# Side-chain changes in a minibinder against a Capnocytophaga PIN domain nuclease

The starting design was a 65-residue helical minibinder modelled against a PIN domain nuclease from Capnocytophaga. All structures and binding effects described here were computed, and none was measured.

Target sequence: MIVIADSNIFFGSLIAPNGELASILKDKNMQFMAPDYIIEEVKDHLDTIKKKRKKDKTNRQILADLALLLKNITVVPLEDLSNKNIQKAFSIVKDIDEDDYPFIAMHLQYKHKIWSRDEDLIEGLTQKGYGHFFTSTEELKKHLYKKKK

Starting design: MTVEEAKKLIDEQFDDPDTSDYDIKSGLYILRIAVDSDDDDDDSAANEELRAFVERREEELRRRQ

Structure prediction before any mutation:
Amino acid sequence: MIVIADSNIFFGSLIAPNGELASILKDKNMQFMAPDYIIEEVKDHLDTIKKKRKKDKTNRQILADLALLLKNITVVPLEDLSNKNIQKAFSIVKDIDEDDYPFIAMHLQYKHKIWSRDEDLIEGLTQKGYGHFFTSTEELKKHLYKKKK
Amino acid sequence: MTVEEAKKLIDEQFDDPDTSDYDIKSGLYILRIAVDSDDDDDDSAANEELRAFVERREEELRRRQ
């Protein structure tokens, strides 16, 4: 099962490295994809990540954690996404959150579902008929439970 | 998970034929951001070691192309 992870999955995993999101993201029975865009997103939100953590870390330490987190994740350059899919993704999502277009474009291109915790994005796209783009933490946990038998 | 574990990962990836050059480049890019980060911490010796590591591996990756 291949799943596209959005930026908030990475933020939550860096904030709580022993939490549920991090545990699922690191599970060897899952295969995750993410656009290289998430590297810039983490860089741009380092202060927020540090503020929400229980234990202090420097920017350098958080970025090392990101590098280790990505060791088992397929990172896709935005350049590999076709212009057609990028333009369609932007058109679909721009009135909700235009910064989410890389994840929508990856779904259009590779047909894998997006694991997101952004309720406004999910609800907005669901009202447009695109709710099927997404998977949930519950669905992933259910899949992983079956694999551990 | 430490900076030393991230460096070890990069070393292992260079020796792994199944790891793409882009994955290695992505890891090095993240560590480059870490080296260039405007942290006010006092661990300058560790940062200089990381910088030297990143610069060496970036050059090695360029030679492969």
């Amino acid at each position: 099962m291949i799943v596209i992870a959005d930026s908030n999955i990475f933020f939550g995993s860096l904030i709580a490295p022993n939490g549920e999101l991090a545990s699922i993201l690191k599970d060897k029975n899952m295969q995750f994809m993410a656009p290289d865009y998430i590297i810039e997103e983490v860089k741009d939100h380092l202060d927020t990540i540090k503020k929400k953590r229980k234990k202090d870390k420097t920017n350098r330490q958080i970025l090392a954690d990101l590098a280790l987190l990505l060791k088992n994740i397929t990172v896709v350059p935005l350049e590999d996404l076709s212009n057609k899919n990028i333009q369609k993704a932007f058109s679909i999502v721009k009135d909700i959150d235009e910064d989410d277009y890389p994840f929508i474009a990856m779904h259009l291109q590779y047909k894998h579902k997006i694991w997101s915790r952004d309720e406004d994005l999910i609800e907005g796209l669901t009202q447009k008929g695109y709710g099927h783009f997404f998977t949930s933490t519950e669905e992933l946990k259910k899949h992983l439970y079956k694999k551990k038998k | 998970m430490t900076v030393e574990e991230a460096k070890k990962l990069i070393d292992e990836q260079f020796d792994d034929p199944d790891t793409s050059d882009y994955d290695i480049k992505s890891g090095l890019y993240i560590l480059r951001i870490a080296v260039d980060s405007d942290d006010d911490d006092d661990d300058s010796a560790a940062n200089e070691e990381l910088r030297a590591f990143v610069e060496r591996r970036e050059e090695e990756l360029r030679r492969r192309q």

The binder's second helix made most of the contacts. Its Ile30 lay against target Ile39, Leu63, Leu66 and Ala67, with Ile33 and Ala34 also meeting Leu63. Binder Tyr22 and Tyr29 hydrogen-bonded to target Asp36 and Glu40, respectively. The first helix rested on target Ala64, Leu68 and Lys71, while the loop carrying binder Asp39 reached target Thr58, Asn59 and Arg60.

## Glycine 27 to isoleucine

Changing glycine 27 to isoleucine was a clear winner for predicted binding, by a large margin. Gly27, in the second helix, had made no stable contact, whereas Ile27 packed against target Lys71. Binder Gln13 also reached Lys71, and binder Met1 and Asp23 gained hydrogen bonds to target Gln61 and the Val75 backbone. Isoleucine probably supplied missing nonpolar surface and steadied the helix. This mutant became the current lead.

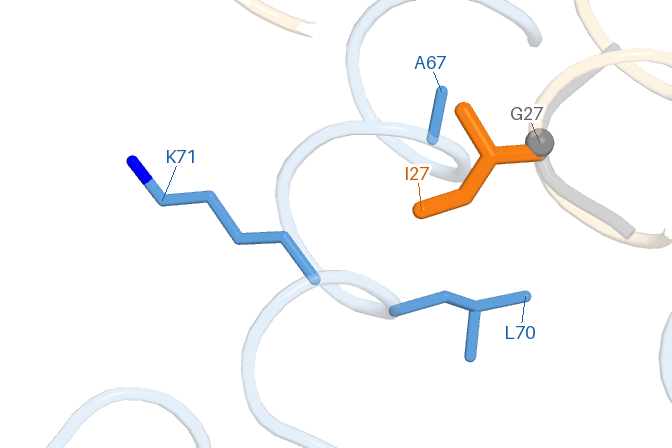
Glycine 27 to isoleucine near target Ala67, Leu70 and Lys71, with the old residue gray, the new one orange and target residues blue. Only one of the repeated predictions is pictured each time, with dashes for its possible hydrogen bonds; a bond that most other predictions lack is treated as absent in the text.

## Threonine 19 to leucine

With threonine 19 changed to leucine, the target was predicted to be held far more weakly. Neither residue at this loop position made lasting contact, so any effect was presumably indirect. Binder Gln13 and Ile27 lost target Lys71, and Asp23 lost its bond to the target backbone, although new contacts formed with target Ala67 and Asn59. The change was dropped.

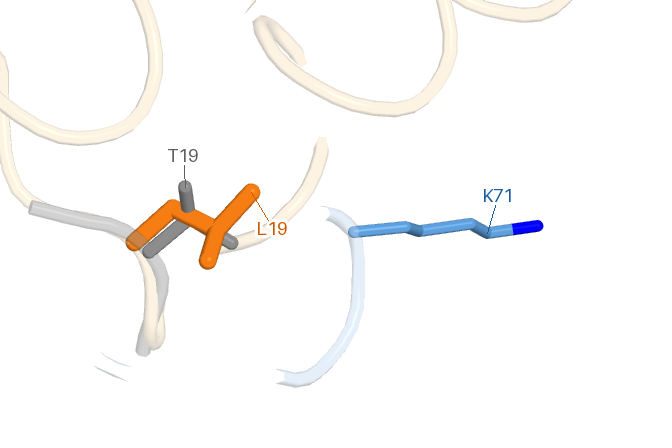
Threonine 19 to leucine, shown with target Lys71.

## Serine 37 to asparagine

On changing serine 37 to asparagine, computed binding went down. Ser37, in the loop after the second helix, had grazed target Asn59 and Arg60, and Asn37 grazed only Asn59. Binder Asp38 gained contact with Arg60, but Asp39 lost its packing on Asn59 and its bond to the Arg60 backbone, suggesting a disturbed loop. Serine was kept.

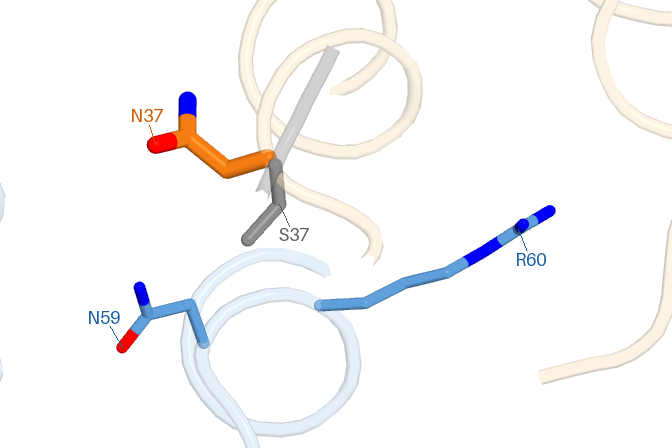
Serine 37 to asparagine beside target Asn59 and Arg60.

## Leucine 9 to glutamate, glutamine 13 to histidine, isoleucine 30 to proline and asparagine 47 to valine

Swapping leucine 9 to glutamate, glutamine 13 to histidine, isoleucine 30 to proline and asparagine 47 to valine left a much weaker predicted binder, which could not be placed reliably. Leu9 had packed on target Ala67, Leu68 and Lys71, Gln13 had met Lys71, and Asn47 had bonded to target Arg60. Proline probably disrupted the helix where Ile30 had covered five nonpolar target residues, but no single change could be blamed. All four were discarded.

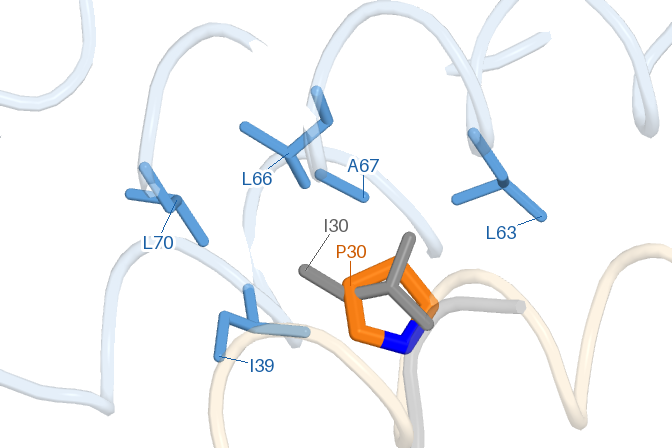
Isoleucine 30 to proline with target Ile39, Leu63, Leu66, Ala67 and Leu70.

## Serine 37 to histidine

The modelled grip of the serine 37 to histidine mutant was looser than the current lead's. Where serine had only brushed the target, His37 bonded through its backbone to target Asn59, and binder Asp39 gained a salt bridge with target Lys50. However, binder Ile27 and Leu31 lost target Lys71 and Ala67. As with asparagine, Asp39 also lost its bond to the target Arg60 backbone, a possible shared cost. Serine again stayed.

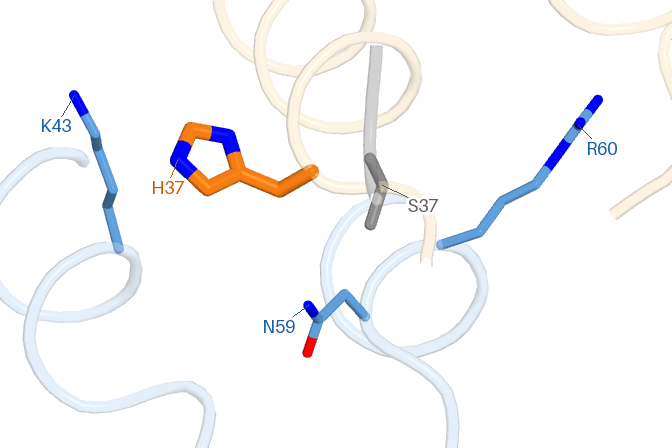
Serine 37 to histidine near target Lys43, Asn59 and Arg60.

## Serine 26 to aspartate, isoleucine 30 to leucine, leucine 31 to glutamate and isoleucine 33 to leucine

The combination of serine 26 to aspartate, isoleucine 30 to leucine, leucine 31 to glutamate and isoleucine 33 to leucine was a heavy loser for predicted binding, and gave no trustworthy pose. These second-helix residues had all faced nonpolar surface, with Ser26 skimming target Ile39 and Val75, Leu31 on Ala67, and both isoleucines on Leu63. Burying two carboxylates there was plausibly costly, although the leucine changes may have contributed. None was retained.

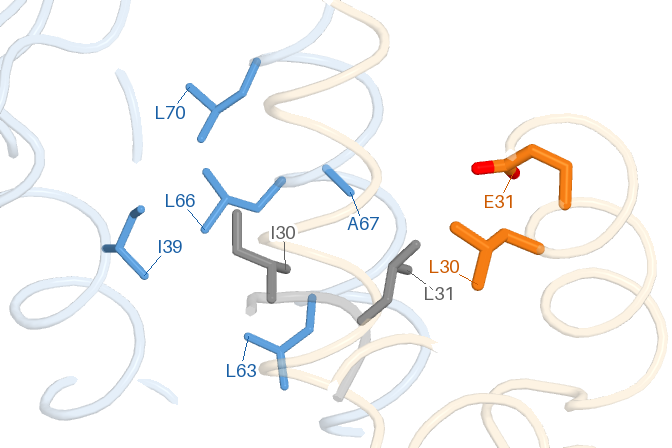
Isoleucine 30 to leucine and leucine 31 to glutamate, laid onto the earlier design's pose with target Ile39, Leu63, Leu66, Ala67 and Leu70.

## Aspartate 23 to glutamine

Once aspartate 23 was changed to glutamine, the target was expected to be held more tightly. Asp23, early in the second helix, had bonded only to the backbone of target Val75. Gln23 bonded to the backbones of target Leu70, Ile73 and Val75, and also packed on Val75. Its longer, neutral side chain can both donate and accept hydrogen bonds, which probably suited this exposed strand edge. The mutant became the current lead.

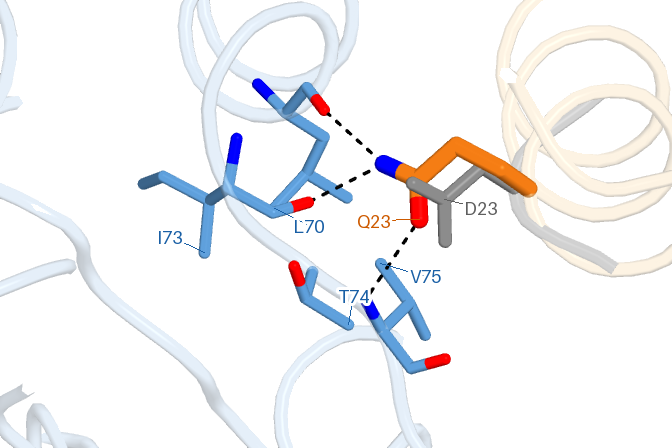
Aspartate 23 to glutamine beside target Leu70, Ile73, Thr74 and Val75.

## Alanine 6 to leucine

With alanine 6 changed to leucine, predicted binding stayed about level. Ala6, in the first helix, had no persistent contact in the current lead, while Leu6 reached target Ala64. Binder Tyr29 gained packing on target Glu40, but Leu31 lost target Ala67, perhaps offsetting the gains. The current lead was unchanged.

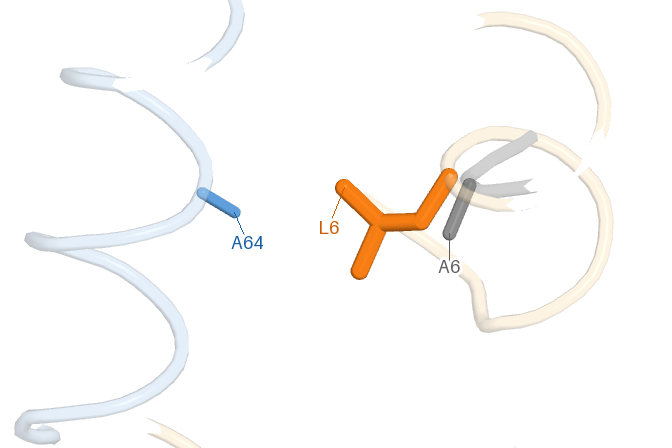
Alanine 6 to leucine next to target Ala64.

## Alanine 34 to tryptophan

Swapping alanine 34 to tryptophan left a weaker predicted binder. Trp34, at the end of the second helix, kept alanine's contacts with target Arg60 and Leu63, and added Ala64 and a bond to the Arg60 backbone. Binder Ile27 gained target Leu70, but Met1 lost target Gln61 and Leu68. The bulky ring may have displaced the binder's amino terminus. Alanine was kept.

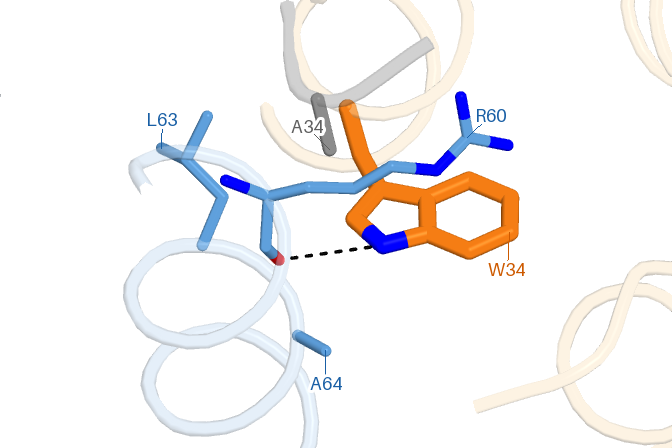
Alanine 34 to tryptophan against target Arg60, Leu63 and Ala64.

## Glutamate 12 to glutamine, tyrosine 29 to glutamine, isoleucine 33 to leucine and aspartate 41 to histidine

A mutant combining glutamate 12 to glutamine, tyrosine 29 to glutamine, isoleucine 33 to leucine and aspartate 41 to histidine had about the same computed grip as the current lead. Gln29 lost tyrosine's packing on target Ile39 and its bonds to Glu40 and Lys43, while Leu33 kept target Lys43 but lost Leu63. Positions 12 and 41 remained marginal. New contacts from binder Ile27 to target Leu70 and binder Ser37 to target Arg60 may have compensated. The set was not adopted.

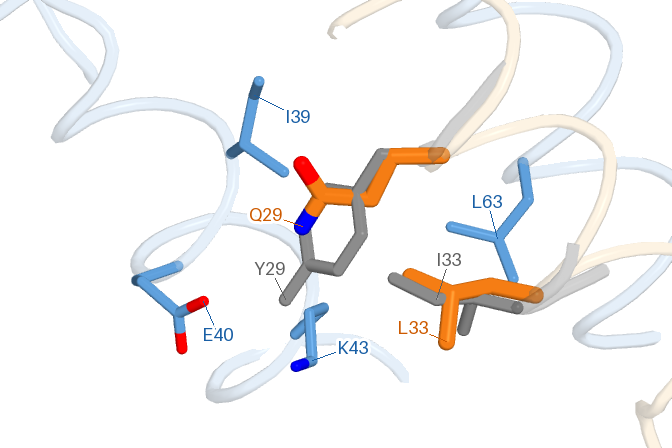
Tyrosine 29 to glutamine and isoleucine 33 to leucine near target Ile39, Glu40, Lys43 and Leu63.

## Glutamine 23 to glutamate

Changing glutamine 23 to glutamate was a loser for predicted binding, by a wide margin. All three bonds to the target backbone disappeared, and Glu23 only skimmed target Ile73, Thr74 and Val75. Glutamate has nearly the same shape as glutamine but cannot donate hydrogen bonds to backbone carbonyls, so the amide, rather than length alone, appeared to matter. Glutamine stayed.

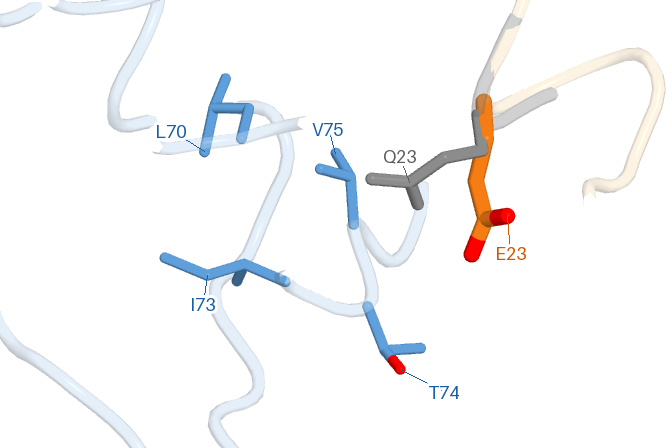
Glutamine 23 to glutamate beside target Leu70, Ile73, Thr74 and Val75.

## Tyrosine 29 to phenylalanine, leucine 31 to proline, aspartate 39 to tyrosine and aspartate 41 to histidine

With tyrosine 29 changed to phenylalanine, leucine 31 to proline, aspartate 39 to tyrosine and aspartate 41 to histidine, the target was predicted to be held far more weakly, and no dependable pose emerged. The changes removed the hydroxyl facing target Glu40 and Lys43, the leucine on target Ala67, and the charge paired with target Lys50. Asp41 had made no stable contact. A mid-helix proline was again a plausible but unproven cause, and the set was rejected.

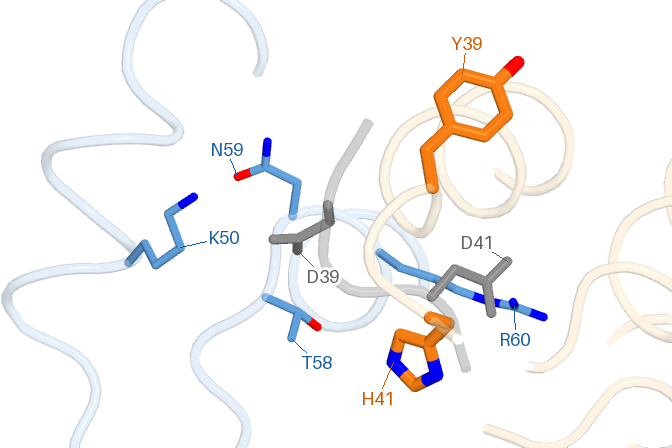
Aspartate 39 to tyrosine and aspartate 41 to histidine, laid onto the earlier design's pose with target Lys50, Thr58, Asn59 and Arg60.

## Aspartate 39 to glutamate

On changing aspartate 39 to glutamate, modelled binding barely moved. Both residues formed a salt bridge with target Lys50, packed on Thr58 and Asn59, and bonded to the Asn59 backbone. The loop apparently accommodated either length of acidic side chain. Aspartate was retained.

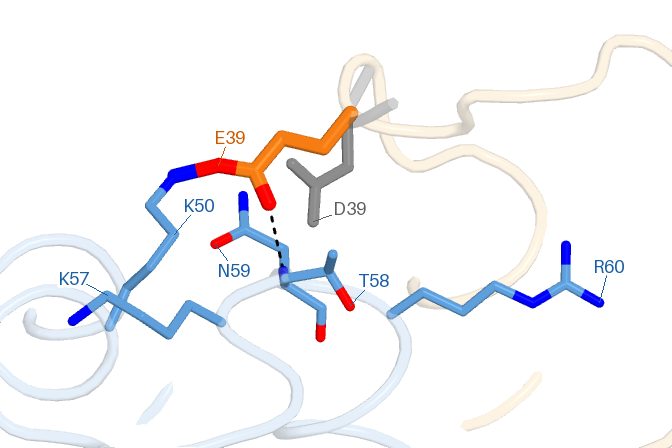
Aspartate 39 to glutamate near target Lys50, Thr58 and Asn59.

## Isoleucine 27 to leucine

Swapping isoleucine 27 to leucine left a roughly equal predicted binder. Leu27 kept target Lys71 and added Ala67 and Leu70, while binder Leu31 lost Ala67. Further contacts with target Glu40, Asn59 and Val75 brought no evident benefit. Either branched nonpolar residue seemed sufficient, and isoleucine stayed.

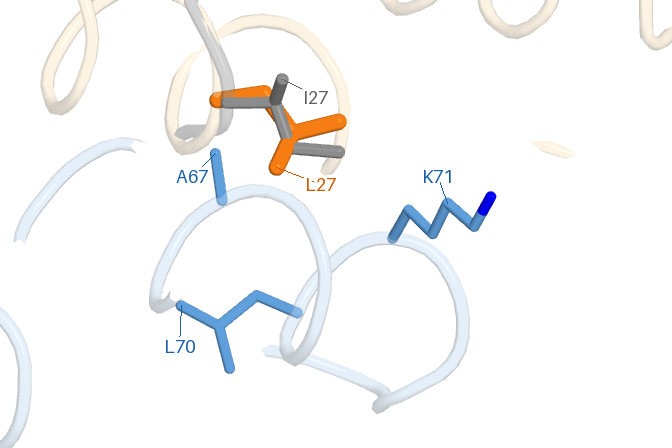
Isoleucine 27 to leucine against target Ala67, Leu70 and Lys71.

## Glutamate 12 to aspartate

The expected grip of the glutamate 12 to aspartate mutant was neither appreciably tighter nor looser than before. Glu12, in the first helix, had only brushed target Lys71, and the shorter Asp12 made no regular contact, so there was probably little to lose. The change was not kept.

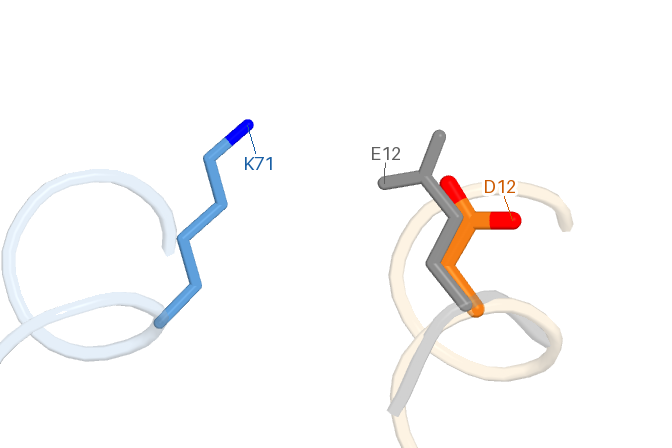
Glutamate 12 to aspartate, shown with target Lys71.

## Alanine 6 to leucine, leucine 9 to phenylalanine, serine 37 to asparagine and alanine 46 to glutamate

Together, alanine 6 to leucine, leucine 9 to phenylalanine, serine 37 to asparagine and alanine 46 to glutamate were a winner for predicted binding. Leu6 reached target Ala64, and Phe9 covered target Ala67 and Leu68 where leucine had met Ala67 and Lys71. Asn37 bonded through its backbone to target Asn59. In the third helix, Glu46 formed a salt bridge with target Arg60, which alanine had not engaged, while binder Asn47 lost its bond to that arginine.

Alone, Leu6 had been neutral, and Asn37 unfavorable in an earlier lead. This pointed to Phe9, Glu46 or the combination, without distinguishing among them. All four changes were carried forward.

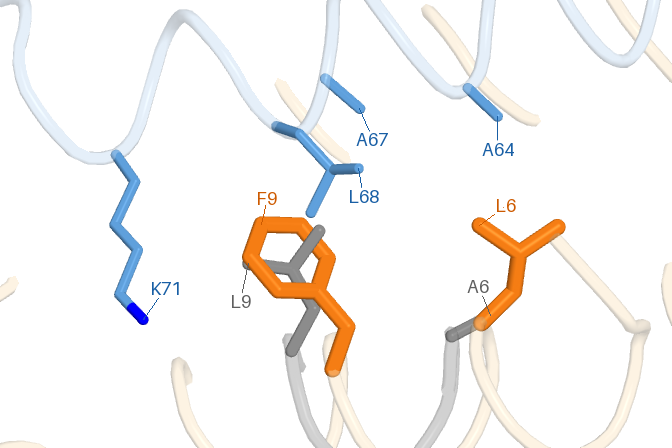
Leucine 9 to phenylalanine and alanine 6 to leucine beside target Ala64, Ala67, Leu68 and Lys71.

## The final design and the target's preferences

This last mutant was the best overall, with a confidently modelled interface and far stronger predicted binding than the starting design. It carried Leu6, Phe9, Gln23, Ile27, Asn37 and Glu46.

Final design: MTVEELKKFIDEQFDDPDTSDYQIKSILYILRIAVDNDDDDDDSAENEELRAFVERREEELRRRQ

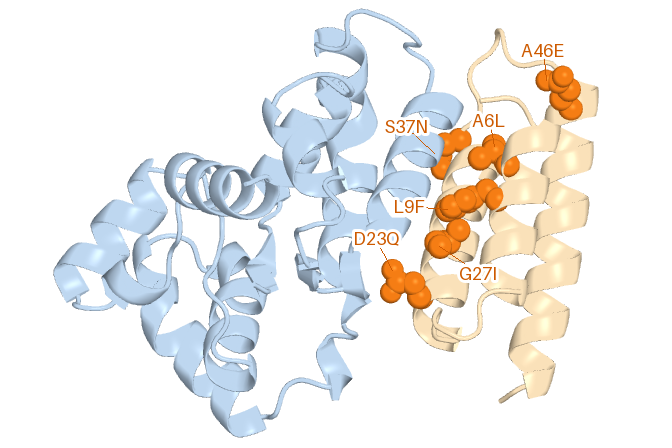
The whole final complex, with the target pale blue, the binder pale orange and side chains that differ from the start as orange spheres.

The predictions favored an intact second helix with a nonpolar face, centered on binder Ile30 over target Ile39, Leu63, Leu66, Ala67 and Leu70. Among single changes, they favored isoleucine or leucine at binder position 27, although Ile27 made no steady contact in the final model, and glutamine at 23 to bond with the target backbone. The best design also had nonpolar residues at 6 and 9, Tyr22 against target Asp36, and acidic residues at 39 and 46 facing target Lys50 and Arg60.

The predictions disfavored glutamate at binder position 23, tryptophan at 34, leucine at 19, and asparagine or histidine at 37 as lone changes. Combinations that put proline into the second helix, or acidic residues on its nonpolar face, also fared poorly. Additional contacts did not by themselves ensure tighter predicted binding.